# Nanobody variants against a large polyvalent protein-associated domain

The target is a bacterial large polyvalent protein-associated domain-containing protein, possibly a single domain of it.

Target sequence: MGIEEILQRDSKYKYMLLGRMQSDCEYYLGFGNRNQSRLWAGNEEKQIEYMKQLYNSFDEDEKPQWLSMSQILDYARQMIPSAE

Starting nanobody, numbered sequentially along the chain: QLQLQESGPGLVKPSETLSLTCTVSGGSVSDLNYYWGWIRQPPGKGLEWIGHIFFFRFTYYNPSLENRVTISVDTSKNQFSLKLSSVTAADTAVYYCARLPMGIPFSDWTENAYRGQGTLVTVSS

Co-folded model of the target and the binder:
Amino acid sequence: MGIEEILQRDSKYKYMLLGRMQSDCEYYLGFGNRNQSRLWAGNEEKQIEYMKQLYNSFDEDEKPQWLSMSQILDYARQMIPSAE
Amino acid sequence: QLQLQESGPGLVKPSETLSLTCTVSGGSVSDLNYYWGWIRQPPGKGLEWIGHIFFFRFTYYNPSLENRVTISVDTSKNQFSLKLSSVTAADTAVYYCARLPMGIPFSDWTENAYRGQGTLVTVSS
């Protein structure tokens, strides 16, 4: 199932997947030792991009209380090496 | 109020499967805001995260145990369980079931999770 199809699903499904993708990031950065095979989206860049799209698909009053865009960007900083 | 109660055999023979159940009251294992998991403390050692489950289906396991661990949920009984196969004396520990709010780092399992009282499981002939 691709991201476009996922974005058309009901809110419960989207909350579930976003929570799973956050958990994948936490595992990746901690006990998972940066193993990308456990990331739902298959790699770091797609993982972050899909999380942003899912998060932004909620209206402001419907966004999950357990995740913020700031946290998603912090995952990106830690998971995606920059040239610096 | 939330209560987590571990149950299962306190003595397990080497090479067999350790099996524990956590009964949840005052909350639901299907609650979208929480992870449900297992941690343990071997005698004289620190707490170790075993793994957890959320949405009754997504599991994450400590890589050191991953090939031996299964965590599952029985929503009809409001319970979640741990199976740890092929146990040795090194698996002797106090086992806790626990709950952690989503959005909290996984490192917090050993420090800030809401834990049950714990149950000693001894692996011995």

All structures and changes in binding described here are computed predictions, not measurements.

Variant 1. The binder mutations Arg57→Gly in CDR2 and Met102→Phe in CDR3 are together predicted to be harmful relative to the start. Arg57 only grazes target Met16, whereas Met102 rests against Gly19 in a target helix and Trp66 in a target loop. A rigid ring may suit that spot less well than flexible methionine, but the variant cannot be placed reliably on the target, and neither mutation is tested alone. The start remains the running best.

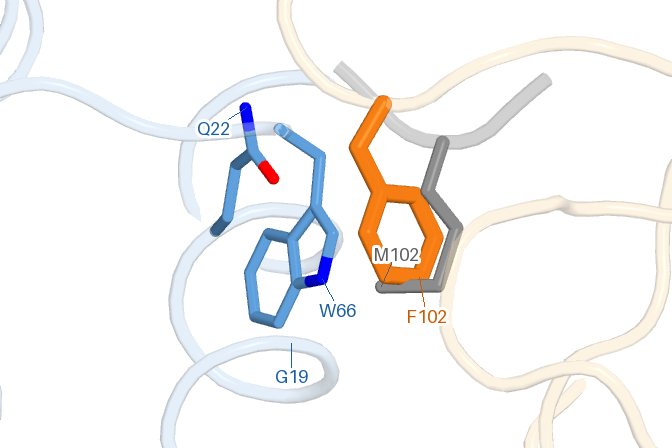
Binder Met102→Phe beside target Gly19, Gln22 and Trp66, with the old side chain in gray, the new one in orange and target residues in blue. Only one of the repeated predictions is pictured each time, with dashes for its possible hydrogen bonds; some don't hold up in repeat predictions, and the text doesn't count them.

Variant 2. Combining Tyr60→Thr in CDR2 with Gly103→Met in CDR3 is predicted to weaken binding greatly, and the pair is dropped. Binder Tyr60 lies against the target's helical Ser23, Asp24 and Tyr27, hydrogen bonding to Asp24 and the Arg20 backbone. Binder Gly103 skims target Gln22, Trp66 and Gln71. No dependable complex emerges, so we can only infer that threonine may be too short, or that methionine may lack room.

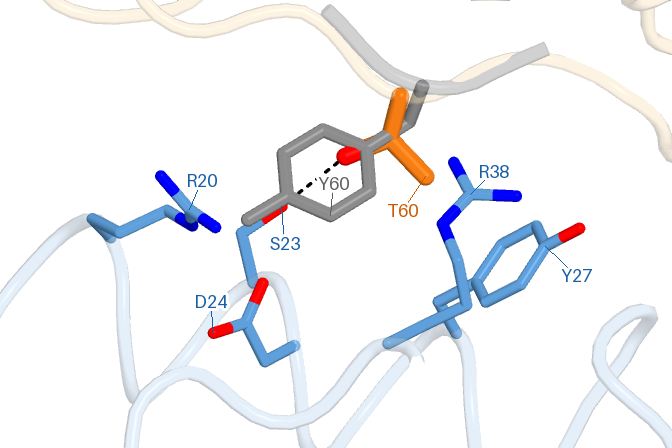
Binder Tyr60→Thr with target Arg20, Ser23, Asp24, Tyr27 and Arg38.

Variant 3. With Met102→Phe and Gly103→Ala, the design is far inferior by the score, so the start is retained. Both mutations add bulk where CDR3 approaches target Trp66, and alanine also restricts the backbone shapes open to glycine. Crowding or a distorted loop is plausible, though the model is too uncertain to show either.

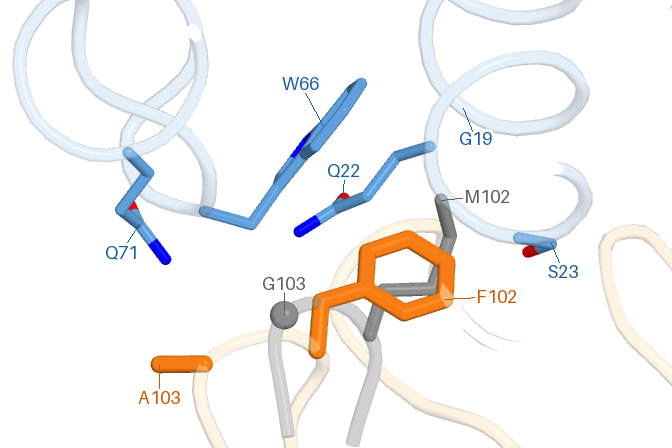
Binder Met102→Phe and Gly103→Ala near target Gly19, Gln22, Trp66 and Gln71.

Variant 4. Phe54→Ile in CDR2 and Ile104→Leu in CDR3 are predicted to be strongly beneficial, and both enter the running best. Phe54 presses on target Gly19, Arg20 and Ser23, which the smaller isoleucine only brushes. Leu104 just reaches target Glu26, where Ile104 has no lasting contact. Elsewhere, binder Leu32, Phe55 and Phe106 gain packing against target Tyr15, Gly19 and Phe31, respectively, while binder Tyr35 loses its hydrogen bond to target Ser23 and binder Phe58 leaves target Met16. Removing a bulky ring may let the surrounding loops settle against the helix, although the credit belongs to the pair.

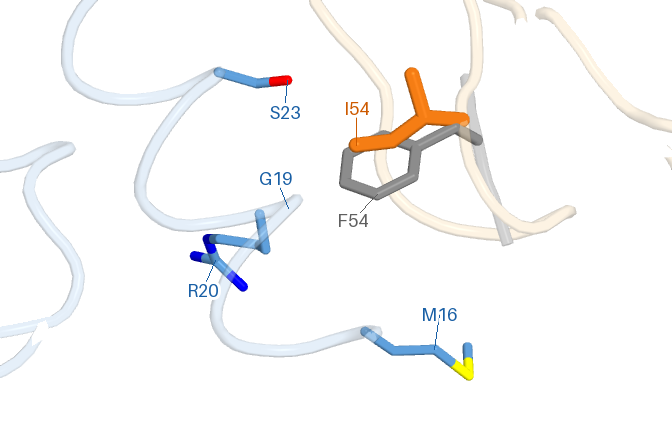
Binder Phe54→Ile with target Met16, Gly19, Arg20 and Ser23.

Variant 5. The CDR2 pair Ile54→His and Tyr60→Gln is predicted to be neutral, leaving the running best unchanged. His54 gives up isoleucine's light touch on the helix. Gln60 keeps contact with target Ser23 and Tyr27 and a hydrogen bond to Asp24, but bonds to the backbone of Ser23 instead of Arg20. Binder Tyr35, Trp49 and Phe56 gain packing as Leu32 and Phe55 lose it, so an unchanged result could conceal opposing effects.

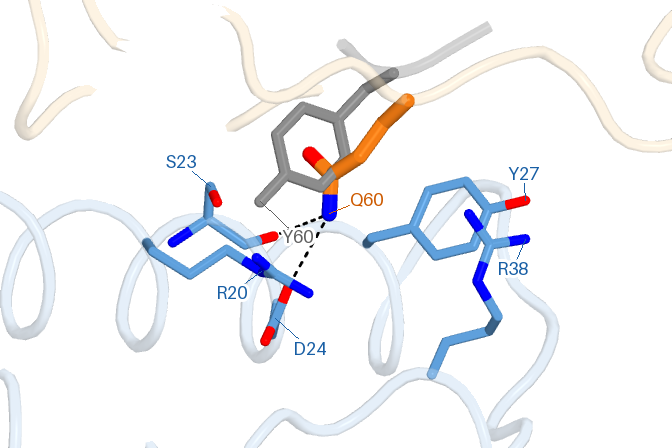
Binder Tyr60→Gln among target Arg20, Ser23, Asp24, Tyr27 and Arg38.

Variant 6. On its own, Tyr60→Gln is predicted to strengthen binding, and it is carried forward. Glutamine again bonds to the target's Ser23 backbone and lies against Ser23 and Tyr27, although this model lacks the Asp24 bond. Binder Tyr35 now packs against target Ser23, framework Trp49 meets target Tyr27, and binder Asn33 bonds to target Trp66. The backbone bond from binder Thr59 to target Arg38 is lost. A slimmer polar side chain seems to let its neighbours approach the helix. The comparison also suggests that His54 cancels this benefit in variant 5.

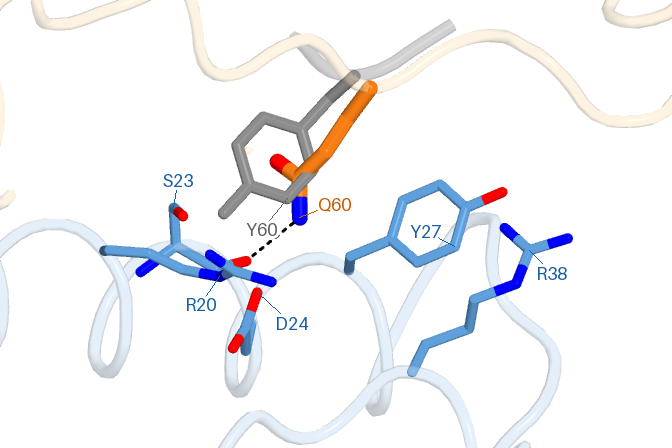
Binder Tyr60→Gln, shown with target Arg20, Ser23, Asp24, Tyr27 and Arg38.

Variant 7. Phe58→Trp in CDR2 plus Phe106→Arg in CDR3 is predicted to be highly deleterious and is not kept. Phe58 leans on target Arg20. Phe106 spreads across target Ser23, Glu26, Tyr27 and Phe31, with its backbone hydrogen bonded to Glu26. Charged arginine is probably a poor match for that partly aromatic patch, and tryptophan may be oversized, but there is no trustworthy complex in which to check.

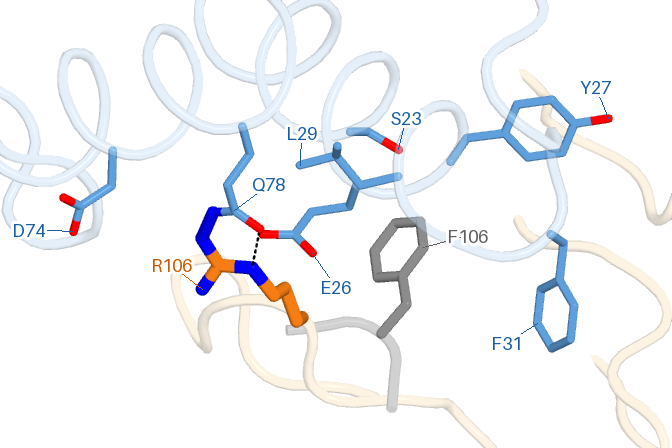
Binder Phe106→Arg with target residues including Ser23, Glu26, Tyr27 and Phe31.

Variant 8. Pairing Asn33→Gly in CDR1 with Met102→Phe gives a design far inferior by the score, and the running best stands. Asn33 hydrogen bonds to target Tyr15 and Trp66 and rests on the latter, while glycine makes no persistent contact. Phe102 keeps methionine's partners, target Gly19 and Trp66, but the neighbouring binder Gly103 loses its backbone bond to target Gln71. Both the missing amide and a nudged CDR3 could contribute.

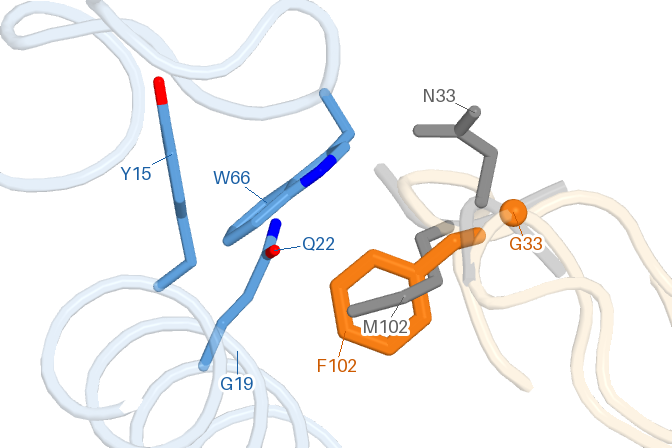
Binder Asn33→Gly and Met102→Phe near target Tyr15, Gly19, Gln22 and Trp66.

Variant 9. The CDR3 mutations Met102→Leu and Pro105→Ser are predicted to be harmful, so neither is adopted. Leucine still meets target Trp66 but no longer reaches Gly19. Serine, like proline, only grazes target Glu26, yet binder Phe106 next door loses target Phe31. Methionine's longer, unbranched chain may span its site better, and proline's stiffness may help hold Phe106 in position.

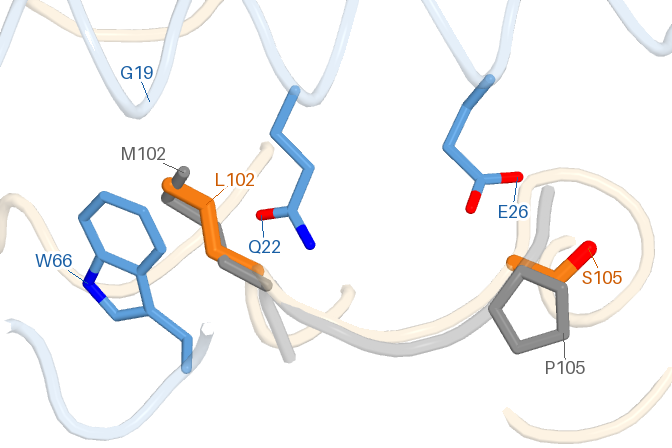
Binder Met102→Leu and Pro105→Ser with target Gly19, Gln22, Glu26 and Trp66.

Variant 10. Ile54→Thr and Phe55→Val, both in CDR2, are predicted to weaken binding sharply and are discarded. Phe55 covers target Met16 and Gly19, and Ile54 lightly touches the same helix, but neither replacement holds a contact. Binder Asn33 also lets go of target Trp66, while binder Phe56 picks up target Met16. A helical glycine leaves a flat, exposed patch, which a ring can probably cover better than a short, branched valine.

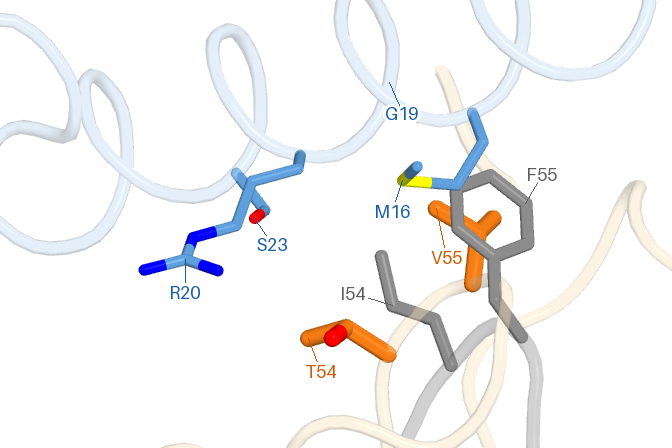
Binder Ile54→Thr and Phe55→Val beside target Met16, Gly19, Arg20 and Ser23.

Variant 11. Introducing Gly103→Val and Phe106→Met into CDR3 is predicted to be very harmful, and the running best is unchanged. At stake are the Gly103 backbone bond to target Gln71 and the broad packing of Phe106 around target Tyr27 and Phe31. The new contacts cannot be modelled with confidence. Valine may strain the loop, and methionine, though hydrophobic, offers no flat aromatic face.

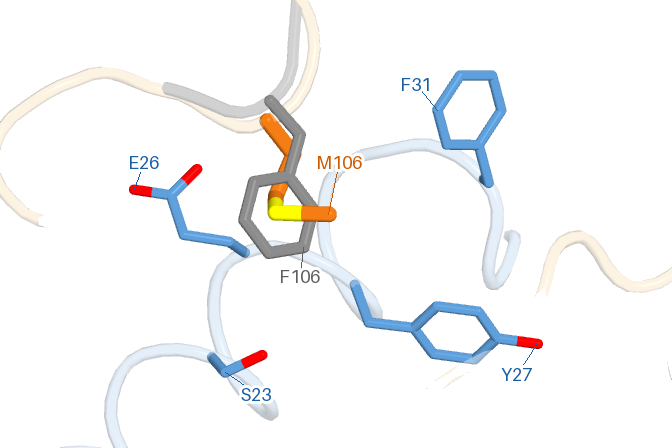
Binder Phe106→Met with target Ser23, Glu26, Tyr27 and Phe31.

Variant 12. Leu32→Ile in CDR1 with Ile54→Leu in CDR2 is superior by the score and becomes the running best. Ile32 settles against target Tyr15, which Leu32 only brushes in the preceding running best. Leu54 retains a light touch on target Gly19, Arg20 and Ser23. Framework Pro63 gains target Tyr27, while binder Asn33 loses its contacts with target Trp66. These swaps change branching without changing size, so the gain probably reflects shape, though it cannot be assigned to either alone.

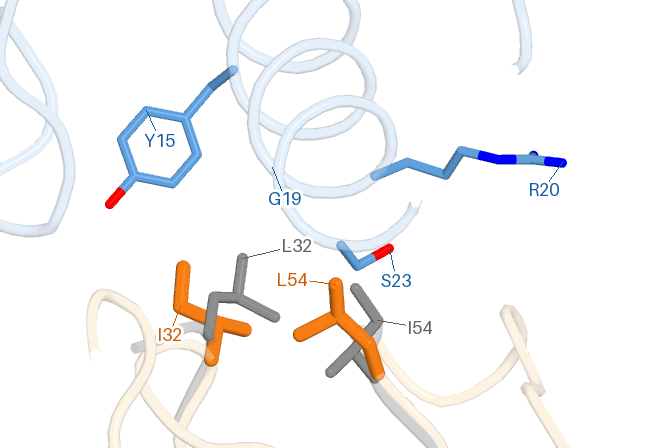
Binder Leu32→Ile and Ile54→Leu near target Tyr15, Gly19, Arg20 and Ser23.

Variant 13. The single reversion Gln60→Tyr is predicted to be strongly deleterious, so glutamine stays. Both residues hydrogen bond to target Asp24 here. Tyrosine regains its bond to the target's Arg20 backbone and its packing against Asp24 and Arg38, and binder Tyr35 and Thr59 recover their hydrogen bonds. However, Tyr35 stops packing against target Ser23, and target Tyr27 loses both binder Trp49 and a bond to the binder's Tyr61 backbone. Tyrosine touches more of the target itself, but apparently at its neighbours' expense.

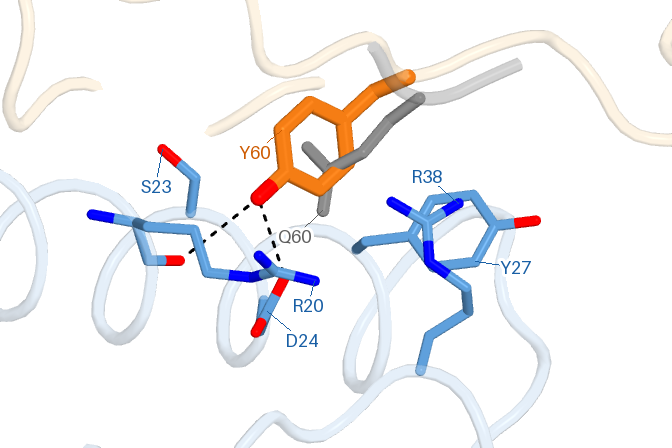
Binder Gln60→Tyr among target Arg20, Ser23, Asp24, Tyr27 and Arg38.

Variant 14. Together, Leu54→Ile and Phe106→Pro are predicted to weaken binding greatly, and neither is kept. Ile54 rests on target Arg20, and binder Gln60 gains a hydrogen bond to target Ser23. Pro106, however, retains only target Phe31 and loses the backbone bond to Glu26, perhaps because proline has no backbone NH. Binder Met102 also leaves target Gly19, and binder Gly103 loses target Gln71. Since earlier running bests accommodate Ile54, proline is the likelier main cause.

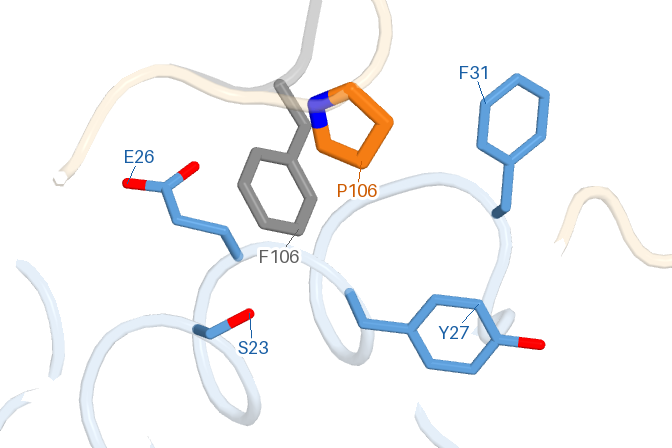
Binder Phe106→Pro with target Ser23, Glu26, Tyr27 and Phe31.

Variant 15. The combination of Leu54→His and Gln60→Phe in CDR2 is far inferior by the score and is set aside. Phenylalanine cannot supply glutamine's side-chain hydrogen bonds to target Asp24 and the Ser23 backbone, and it restores tyrosine-like bulk. Histidine puts a polar ring where leucine skims target Gly19, Arg20 and Ser23. These are chemical inferences, as the variant's placement is uncertain.

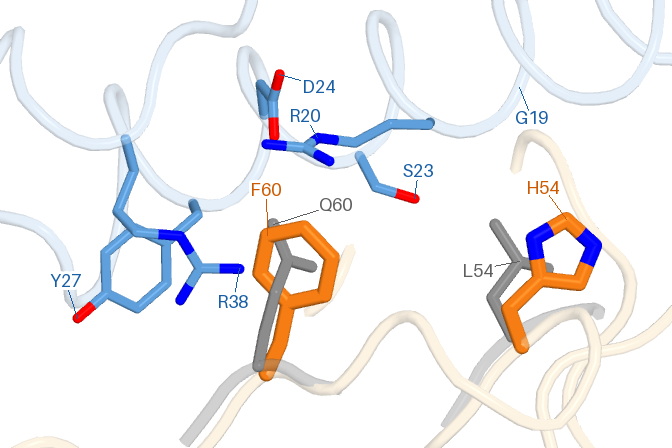
Binder Leu54→His and Gln60→Phe beside target Gly19, Arg20, Ser23, Asp24 and Tyr27.

Variant 16. Phe58→Gln with Phe106→Lys is predicted to be very harmful, and the running best stands. The mutations remove the ring lying against target Arg20 and the ring beside target Tyr27 and Phe31, and no reliable arrangement results. Lysine could in principle pair with target Glu26, but as with arginine in variant 7, a nearby opposite charge seems insufficient to rescue the design.

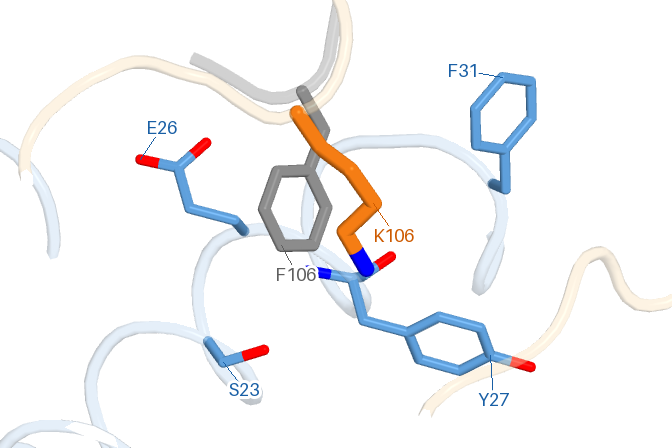
Binder Phe106→Lys with target Ser23, Glu26, Tyr27 and Phe31.

The best design overall is variant 12, which is far superior to the start by the score and has a confidently predicted interface. It carries Leu32→Ile, Phe54→Leu, Tyr60→Gln and Ile104→Leu.

Final sequence: QLQLQESGPGLVKPSETLSLTCTVSGGSVSDINYYWGWIRQPPGKGLEWIGHILFFRFTQYNPSLENRVTISVDTSKNQFSLKLSSVTAADTAVYYCARLPMGLPFSDWTENAYRGQGTLVTVSS

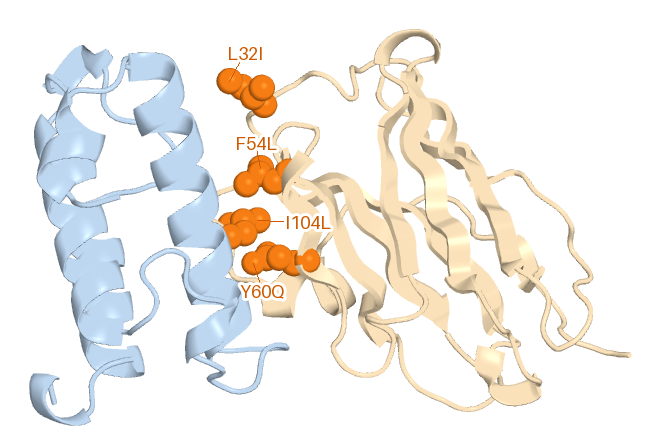
The final complex, with the target in pale blue, the binder in pale orange and side chains that differ from the start as orange spheres.

The predictions favor a binder that covers the target's helical face from Tyr15 to Tyr27, along with loop residues Phe31 and Trp66. In CDR3, they favor aromatic Phe106 against target Tyr27 and Phe31, flexible Met102 across target Gly19 and Trp66, and Gly103 with its backbone bonded to target Gln71. In CDR2, they favor rings at 55 and 58, over target Met16, Gly19 and Arg20, and a medium aliphatic residue at 54. Binder Ile32 and Tyr35 add packing, while the framework contributes Trp49 and Pro63 against target Tyr27 and Phe31, plus a salt bridge from Glu66 to target Arg38.

The clearest preference is for slim, polar glutamine at binder position 60, which appears to let Trp49 and Tyr61 engage target Tyr27. The other preferences rest on paired mutations and are less certain. Within that limit, the predictions argue against rings at binder positions 54, 60 and 102, added bulk at 103, a small residue at 55, and any of the tested non-aromatic replacements for Phe106.